# Editing a nanobody against an HPr domain-containing protein

The starting design was a nanobody that sat against strands and adjoining loops of its target, an HPr domain-containing protein, mainly through CDR2 and CDR3. All structures and outcomes here are model predictions; none came from experiment.

Target sequence: MTPFADTDDEDGELPPVPEGASARDLPIINRRGLHARASAKFVQTVEKFGSEVTVSRGGETVGGRSIMGLLTLGAAQGTSIRVTALGPDQDSCMEAITALLANRFGEDE

Starting nanobody: EVQLVESGGGLVQAGGSLRLSCAASGFTVSSYAMGWYRQAPGKQRVVVASINIGGKISYANSVKGRFTISRDNAKNTVYLQMNSLKPEDTAVYYCARADLLLLGSLDSWGQGTQVTVSS

Backbone model:
């Protein structure tokens, strides 16, 4: 046990960010969270880019192109996910993902 | 066992062309996002081209219009066609599965293939 052990601030449940990749911690703000339609919109957004994307929450990491994987994360309103992107267009990909989540996946609430 | 072996490098004069190959075993190249990376002496390894599972391709600005990434599923191989080569393209070139890099599962890079472009 470390003298500073406190799981609230520990990044041990999130994967390390690979060299050269972009990563952001993004809040889920839409009421229904990362449900089937939101997950499909996420995948559609990622598919516009050549970068590989992963999404992590609570020690679980899934591919950003897997609707079932995204659903399995169970990311509800008020939680955050870490999105990581790697590829020559990773910054544009990350901006598109950031905008999608900030727009509540296109949902009214 | 997942393995990737790079080949096709060499010494070429500026303006010349080379085609790099990345032969894969232990997985099907079309089922994963693949990338070409390069490392010049004393520099960090950087991504120069990628192709995702859906076939969407992206290039670093420094190689756009000169380099082409492609896949040949019958040979389970990814290629990098490099045209109009410049001395600045001199590096060791590597291929890798992008998912393994993002998941921290790539224990080591392959040996790579040296590309040297003389002026």
């Amino acid at each position: 046990m470390t003298p500073f052990a406190d799981t609230d601030d520990e990044d041990g449940e999130l994967p390390p960010v690979p060299e050269g990749a972009s990563a952001r911690d993004l809040p889920i703000i839409n009421r229904r969270g990362l449900h089937a339609r939101a997950s499909a919109k996420f995948v559609q957004t990622v598919e516009k880019f050549g970068s590989e994307v992963t999404v992590s929450r609570g020690g679980e990491t899934v591919g950003g192109r897997s609707i079932m994987g995204l659903l399995t994360l169970g990311a509800a309103q008020g939680t955050s996910i870490r999105v990581t992107a790697l590829g020559p267009d990773q910054d544009s990909c990350m901006e598109a993902i950031t905008a999608l989540l900030a727009n509540r996946f296109g949902e009214d609430e | 066992e997942v393995q990737l072996v790079e080949s096709g490098g060499g010494l070429v004069q500026a303006g010349g062309s080379l085609r790099l190959s990345c032969a894969a075993s232990g997985f099907t190249v079309s089922s994963y996002a693949m990338g070409w990376y390069r490392q010049a002496p004393g520099k960090q390894r950087v991504v120069v081209a990628s192709i995702n599972i859906g076939g969407k391709i992206s290039y670093a600005n420094s190689v756009k219009g000169r380099f082409t990434i492609s896949r040949d599923n019958a040979k389970n191989t990814v290629y990098l066609q490099m045209n109009s080569l410049k001395p600045e393209d001199t590096a060791v070139y590597y291929c890798a599965r992008a998912d393994l890099l993002l998941l921290g599962s790539l224990d080591s890079w392959g040996q790579g293939t040296q590309v040297t472009v003389s002026s």

Numbering runs sequentially along each chain, without an antibody scheme. In CDR3, Leu102 lay across target Pro18, Glu52, Val53, Thr54, Thr84 and Leu86, while Leu101 also touched target Leu86. In CDR2, Ser50, Asn52 and Ser58 hydrogen-bonded to the target backbone at Gly50, Phe49 and Asp89, respectively. The nanobody's Ala33 and Ala98 both met target Glu52.

## Mutant 1: p.Ala33Met, p.Lys56Ile, p.Ala98Phe

Together, p.Ala33Met, p.Lys56Ile and p.Ala98Phe lowered predicted affinity. Both alanines beside target Glu52 became bulkier, and the lysine lying along target Lys48 to Gly50 was lost. No reliable pose emerged, so crowding is only a guess. The starting design remained the current lead.

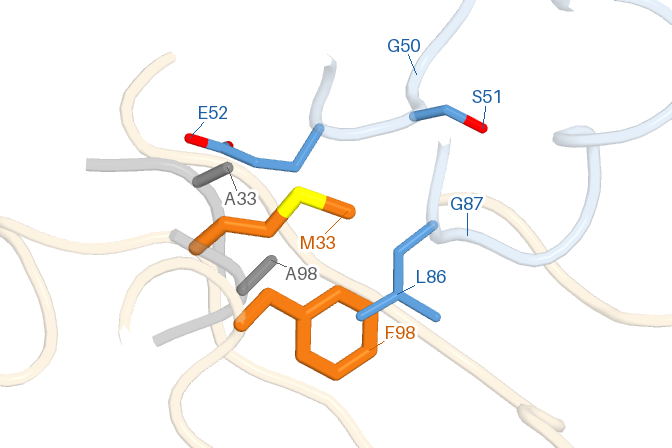
The p.Ala33Met and p.Ala98Phe edits near target Glu52 and Leu86, with old side chains gray, new ones orange and target residues blue. The close-ups each come from a single predicted structure, whose polar contacts are dashed; the description keeps to bonds found in a majority of the models.

## Mutant 2: p.Ala33Met, p.Ile57Ala, p.Ser58Thr

The calculation favored p.Ala33Met with p.Ile57Ala and p.Ser58Thr, and this became the current lead. Met33 reached beyond target Glu52 to Gly50 and Ser51. Thr58 gave up the hydrogen bond to target Asp89 but added packing against target Gly50, while position 57 made no lasting contact before or after. Elsewhere, nanobody Arg45 gained a hydrogen bond to target Glu19, and nanobody Asn52 lost its contacts. Broader packing may explain the gain, though no edit was isolated.

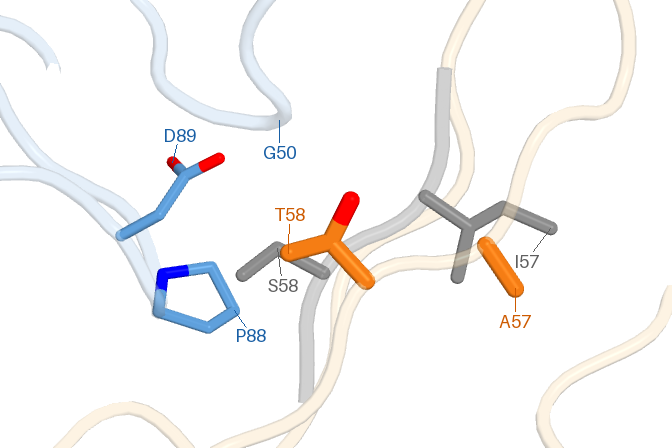
The p.Ser58Thr and p.Ile57Ala edits with target Gly50, Pro88 and Asp89.

## Mutant 3: p.Ile53Ala

On its own, p.Ile53Ala was predicted to be helpful and was carried forward. Ile53 had touched target Arg65 at the start, but had no persistent partner in the current lead, and alanine found none either. The contacts do not explain this gain.

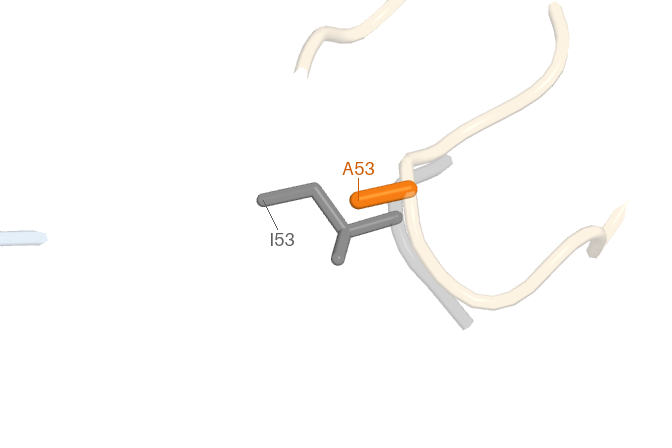
The p.Ile53Ala edit, with no target residue near enough to draw.

## Mutant 4: p.Asp99Thr

With p.Asp99Thr, predicted affinity was much lower. Aspartate had rested against target Glu52, and threonine kept that contact while adding a hydrogen bond. Removing one of two neighboring negative charges looks attractive on paper, so the local chemistry leaves this loss unexplained.

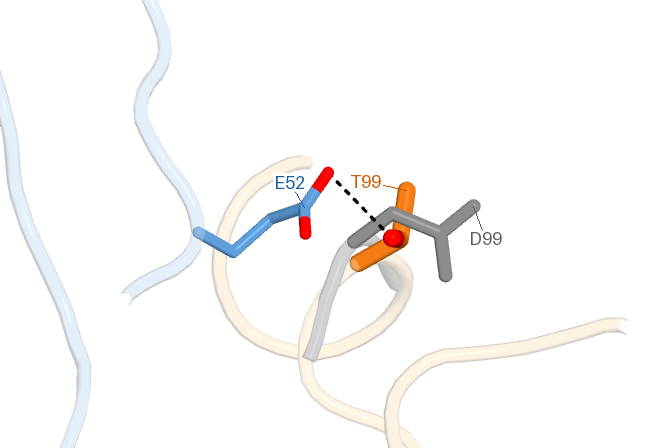
The p.Asp99Thr edit beside target Glu52.

## Mutant 5: p.Met33Ser, p.Asp99Tyr, p.Leu102Met

The combination of p.Met33Ser, p.Asp99Tyr and p.Leu102Met was predicted to destabilize the complex greatly. All three original residues had touched target Glu52, and the mutant could not be placed with confidence. Serine lacks methionine's reach and tyrosine needs more room than aspartate, so several things may have suffered at once.

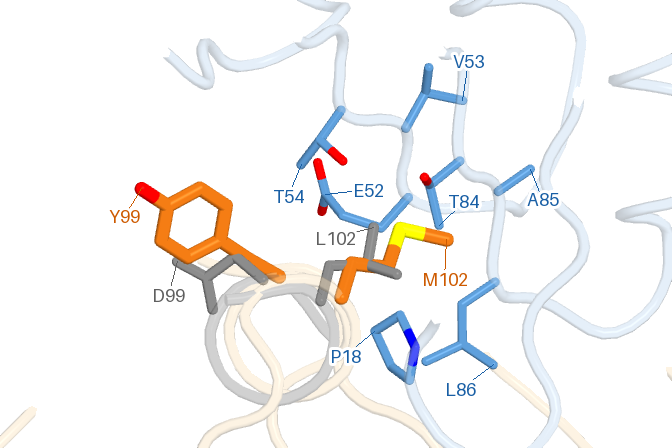
The p.Leu102Met and p.Asp99Tyr edits laid onto the earlier pose, with target Pro18, Glu52 and Leu86.

## Mutant 6: p.Thr58Ser, p.Asp99Ile, p.Leu102Val

Introducing p.Thr58Ser, p.Asp99Ile and p.Leu102Val was strongly disfavored by the calculation. No dependable pose resulted. Valine may be too short to span leucine's patch on the target strands, but the residues facing target Pro88 and Glu52 at nanobody positions 58 and 99 changed too.

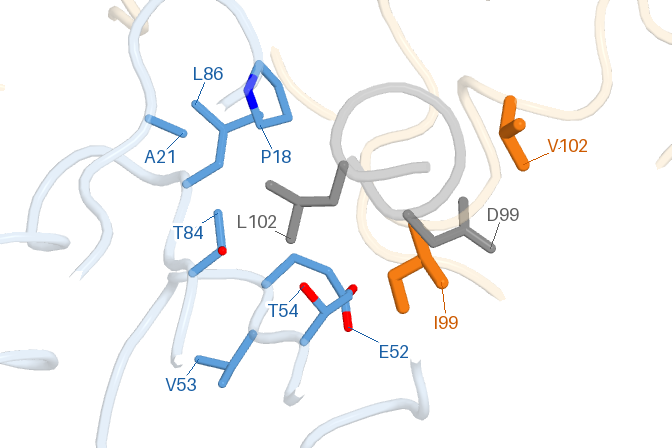
The p.Leu102Val and p.Asp99Ile edits on the earlier pose, with target Glu52, Thr54 and Leu86.

## Mutant 7: p.Ala53Ser, p.Ala57Ile, p.Thr58Ser

Predicted affinity with p.Ala53Ser, p.Ala57Ile and p.Thr58Ser was far lower. Of the replaced residues, only Thr58 had steadily touched the target, at Gly50, Pro88 and Asp89, and the new placement was uncertain. Its methyl group may matter, although the starting design had docked with serine there.

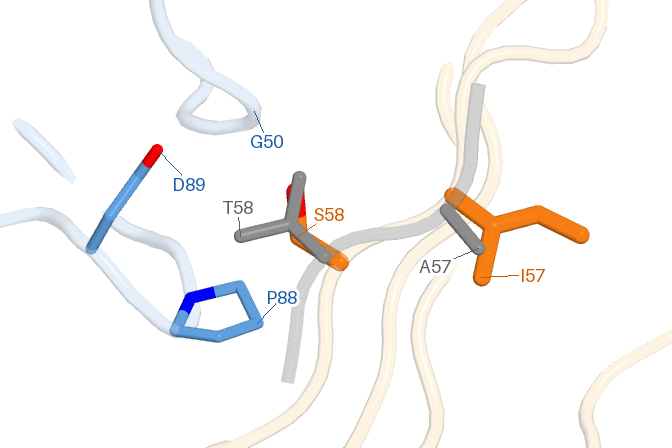
The p.Thr58Ser and p.Ala57Ile edits with target Gly50, Pro88 and Asp89.

## Mutant 8: p.Lys56Ile, p.Tyr59Leu, p.Ala98Leu

Jointly, p.Lys56Ile, p.Tyr59Leu and p.Ala98Leu were predicted to stabilize the complex, and all three entered the current lead. Ile56 lost lysine's hydrogen bond to the backbone of target Lys48, position 59 still only grazed target Pro88, and Leu98 met target Glu52 as alanine had.

The new contacts came from the framework: Gln39 hydrogen-bonded to target Glu19, Ala60 met target Pro88, and Val47 replaced Tyr37 against target Leu86. The nanobody may have seated better overall, but the credit cannot be divided among the edits.

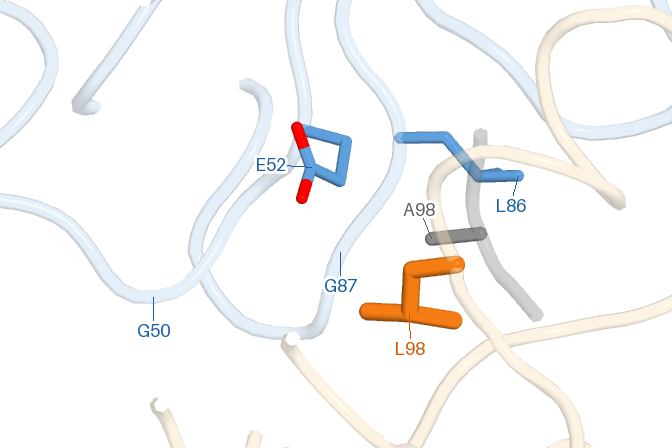
The p.Ala98Leu edit with target Gly50, Glu52, Leu86 and Gly87.

## Mutant 9: p.Ser50Met, p.Leu98Asn, p.Leu102Asn

The set p.Ser50Met, p.Leu98Asn and p.Leu102Asn was predicted to be very harmful. It removed the hydroxyl suited to bonding the backbone of target Gly50 and turned two packing leucines into polar amides. Either change could be costly, and there was no trustworthy pose to distinguish them.

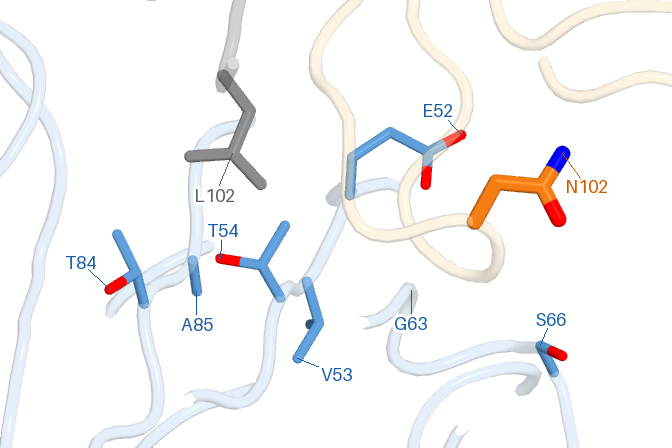
The p.Leu102Asn edit on the earlier pose, with target Glu52, Val53, Thr54 and Thr84.

## Mutant 10: p.Asp99Asn, p.Leu101Met, p.Leu103Tyr

Combining p.Asp99Asn, p.Leu101Met and p.Leu103Tyr gave lower predicted affinity. The pose shifted, leaving Asn99 just brushing target Glu52 and moving position 101 from target Leu86 to Thr54 and Thr61. Tyr103 reached target Pro16 and Pro18, whereas leucine had only skimmed target Thr54. These gains apparently did not repay the contacts lost by nanobody Gln39, Leu98 and Leu102.

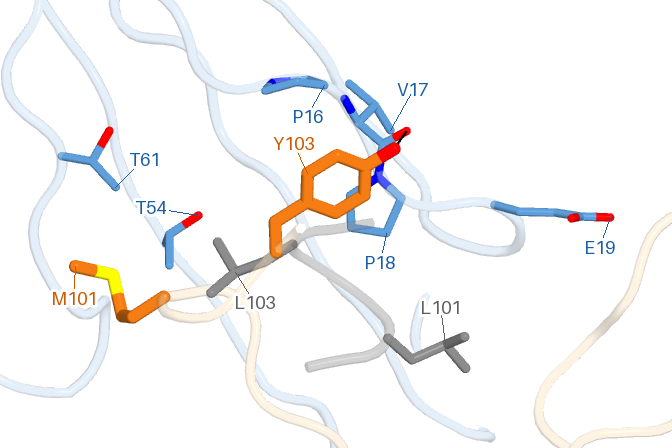
The p.Leu101Met and p.Leu103Tyr edits with target Pro16, Pro18, Thr54 and Thr61, the old binder laid onto the new pose.

## Mutant 11: p.Asp99Asn, p.Leu102Phe, p.Leu103Asp

The mutant carrying p.Asp99Asn, p.Leu102Phe and p.Leu103Asp was heavily disfavored by the calculation. The nanobody moved, and none of the new side chains held a steady contact. Phenylalanine retained nothing of leucine's broad footprint, which suggests that hydrophobicity alone is insufficient, although the accompanying edits may have displaced it.

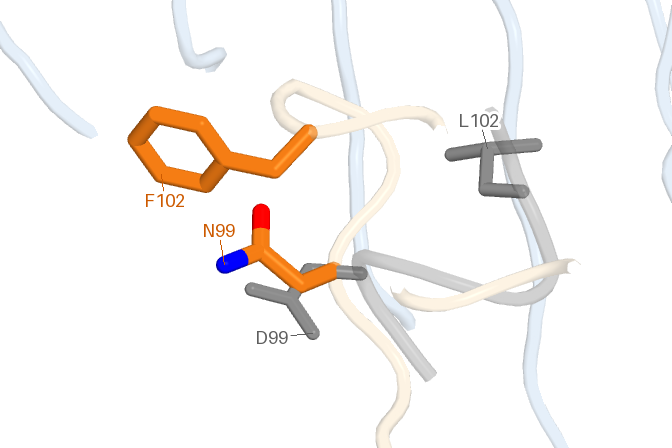
The p.Leu102Phe and p.Asp99Asn edits, the old binder laid onto the new pose, with no target residue in drawing range.

## Mutant 12: p.Leu59Val, p.Leu98Ile, p.Leu101Asp

After p.Leu59Val, p.Leu98Ile and p.Leu101Asp, predicted affinity fell sharply. In a shifted pose, Val59 still grazed target Pro88 and Ile98 added target Leu86, but Asp101 lost leucine's contact with that residue. A carboxylate is a poor partner for a nonpolar side chain, making it a plausible cause.

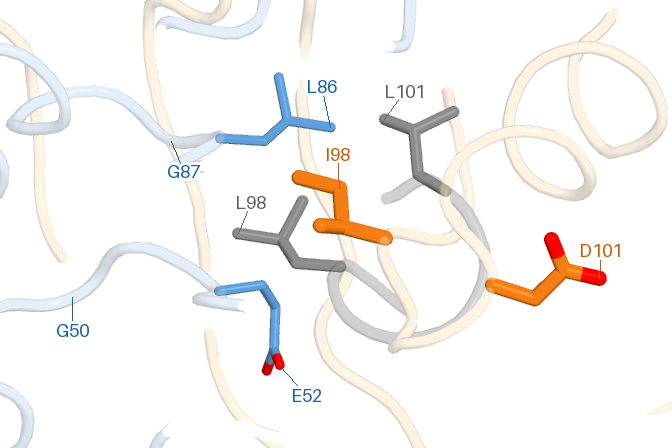
The p.Leu98Ile and p.Leu101Asp edits with target Glu52 and Leu86.

## Mutant 13: p.Met33Lys, p.Asp99Asn, p.Leu101Ile

Together, p.Met33Lys, p.Asp99Asn and p.Leu101Ile were predicted to destabilize the complex severely. They introduced a charge where methionine had covered target Gly50 to Glu52 and altered two CDR3 contacts. Lysine might have paired with target Glu52, but no credible pose supported that idea.

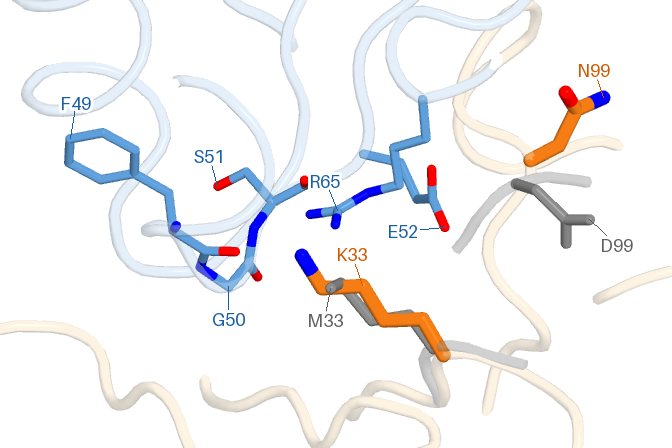
The p.Met33Lys and p.Asp99Asn edits on the earlier pose, with target Gly50, Ser51 and Glu52.

## Mutant 14: p.Met33Asp, p.Thr58Val, p.Leu98Ile

For p.Met33Asp, p.Thr58Val and p.Leu98Ile, predicted affinity was far below the current lead's. The binding geometry was unresolved. Aspartate could be repelled by target Glu52, though valine also removed a hydroxyl near target Asp89 and isoleucine reshaped another contact.

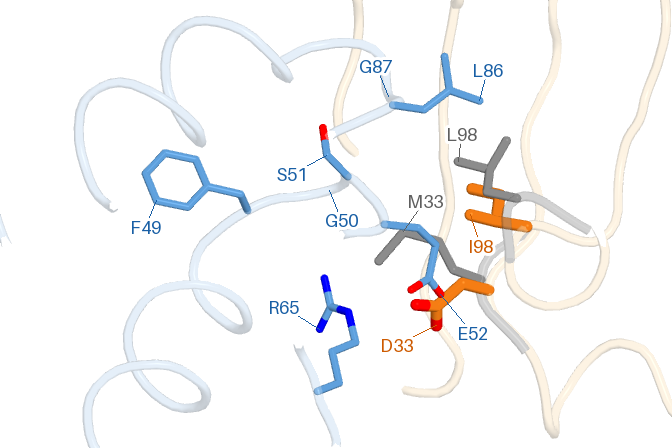
The p.Met33Asp and p.Leu98Ile edits on the earlier pose, with target Gly50, Glu52 and Leu86.

## Mutant 15: p.Met33Thr

The single edit p.Met33Thr was predicted to be very harmful. Methionine had lain along target Gly50, Ser51 and Glu52, and threonine left no convincing pose. This isolated the position and suggests a need for a long, uncharged side chain, consistent with the serine, lysine and aspartate mutants.

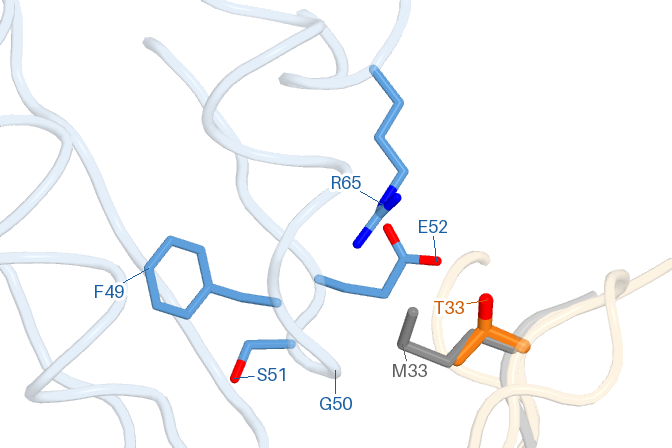
The p.Met33Thr edit on the earlier pose, with target Gly50, Ser51 and Glu52.

## Mutant 16: p.Asp99Asn

By itself, p.Asp99Asn lowered predicted affinity. Despite its similar size, asparagine kept only a glancing contact with target Glu52. The nanobody shifted, and its Gln39 and Gln44 let go of target Glu19. Aspartate may help set the CDR3 conformation, which would also fit the threonine result.

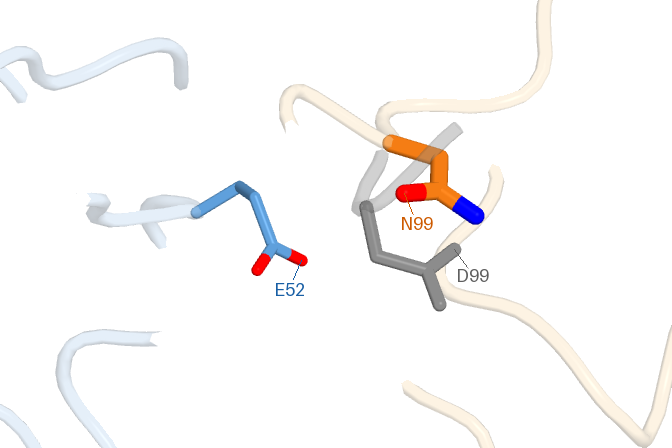
The p.Asp99Asn edit beside target Glu52.

## Mutant 17: p.Leu59Val, p.Leu98Phe, p.Asp99Asn

The edits p.Leu59Val, p.Leu98Phe and p.Asp99Asn were strongly disfavored by the calculation. Two residues touching target Glu52 changed, and no pose was well defined. The loss exceeded that from asparagine alone. Phenylalanine at 98, also present in mutant 1, may be too bulky, but it was never tested singly.

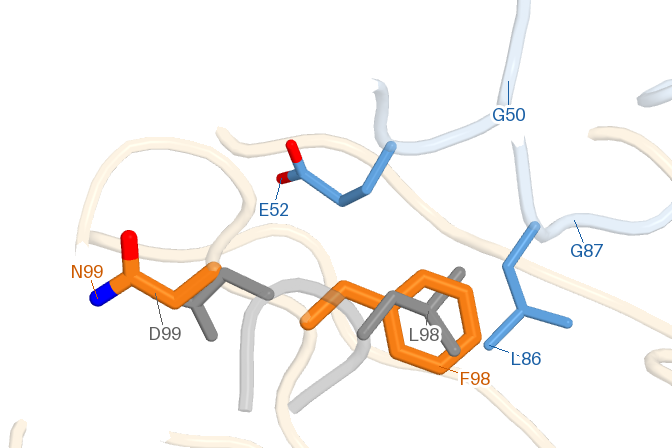
The p.Leu98Phe and p.Asp99Asn edits on the earlier pose, with target Glu52 and Leu86.

## The final design and what the target wants

Mutant 8 was the best overall, with a confidently modelled interface and much higher predicted affinity than the start. It carried p.Ala33Met, p.Ile53Ala, p.Lys56Ile, p.Ile57Ala, p.Ser58Thr, p.Tyr59Leu and p.Ala98Leu.

Final nanobody: EVQLVESGGGLVQAGGSLRLSCAASGFTVSSYMMGWYRQAPGKQRVVVASINAGGIATLANSVKGRFTISRDNAKNTVYLQMNSLKPEDTAVYYCARLDLLLLGSLDSWGQGTQVTVSS

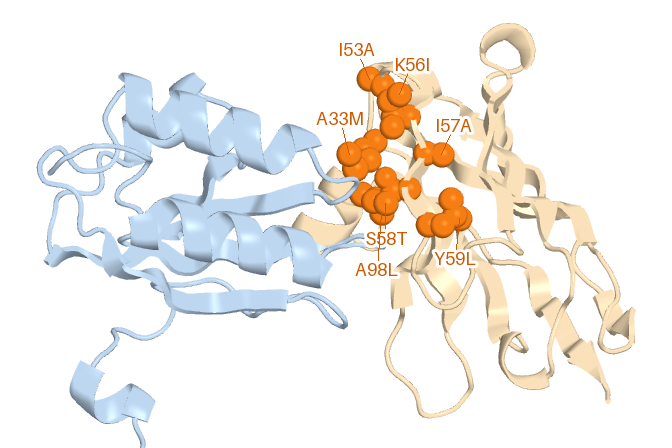
The final complex, with the target pale blue, the nanobody pale orange and side chains differing from the start as orange spheres.

The predictions favor a binder that surrounds target Glu52 with Met33, Leu98, Asp99 and Leu102 and covers target Leu86 with leucines at 101 and 102. Single edits support methionine at 33, aspartate at 99 and alanine over isoleucine at 53, while the leucine preferences rest on combined edits. In the favored pose, nanobody Ser50 and Thr58 hold the target loops at Gly50 and Pro88, and framework Gln39, Gln44 and Arg45 gather around target Glu19, the arginine forming a salt bridge.

The predictions argue against short or charged residues at binder position 33, replacing Asp99 even conservatively and, more tentatively, polar residues at 98, 101 and 102 or aromatic ones at 98 and 102.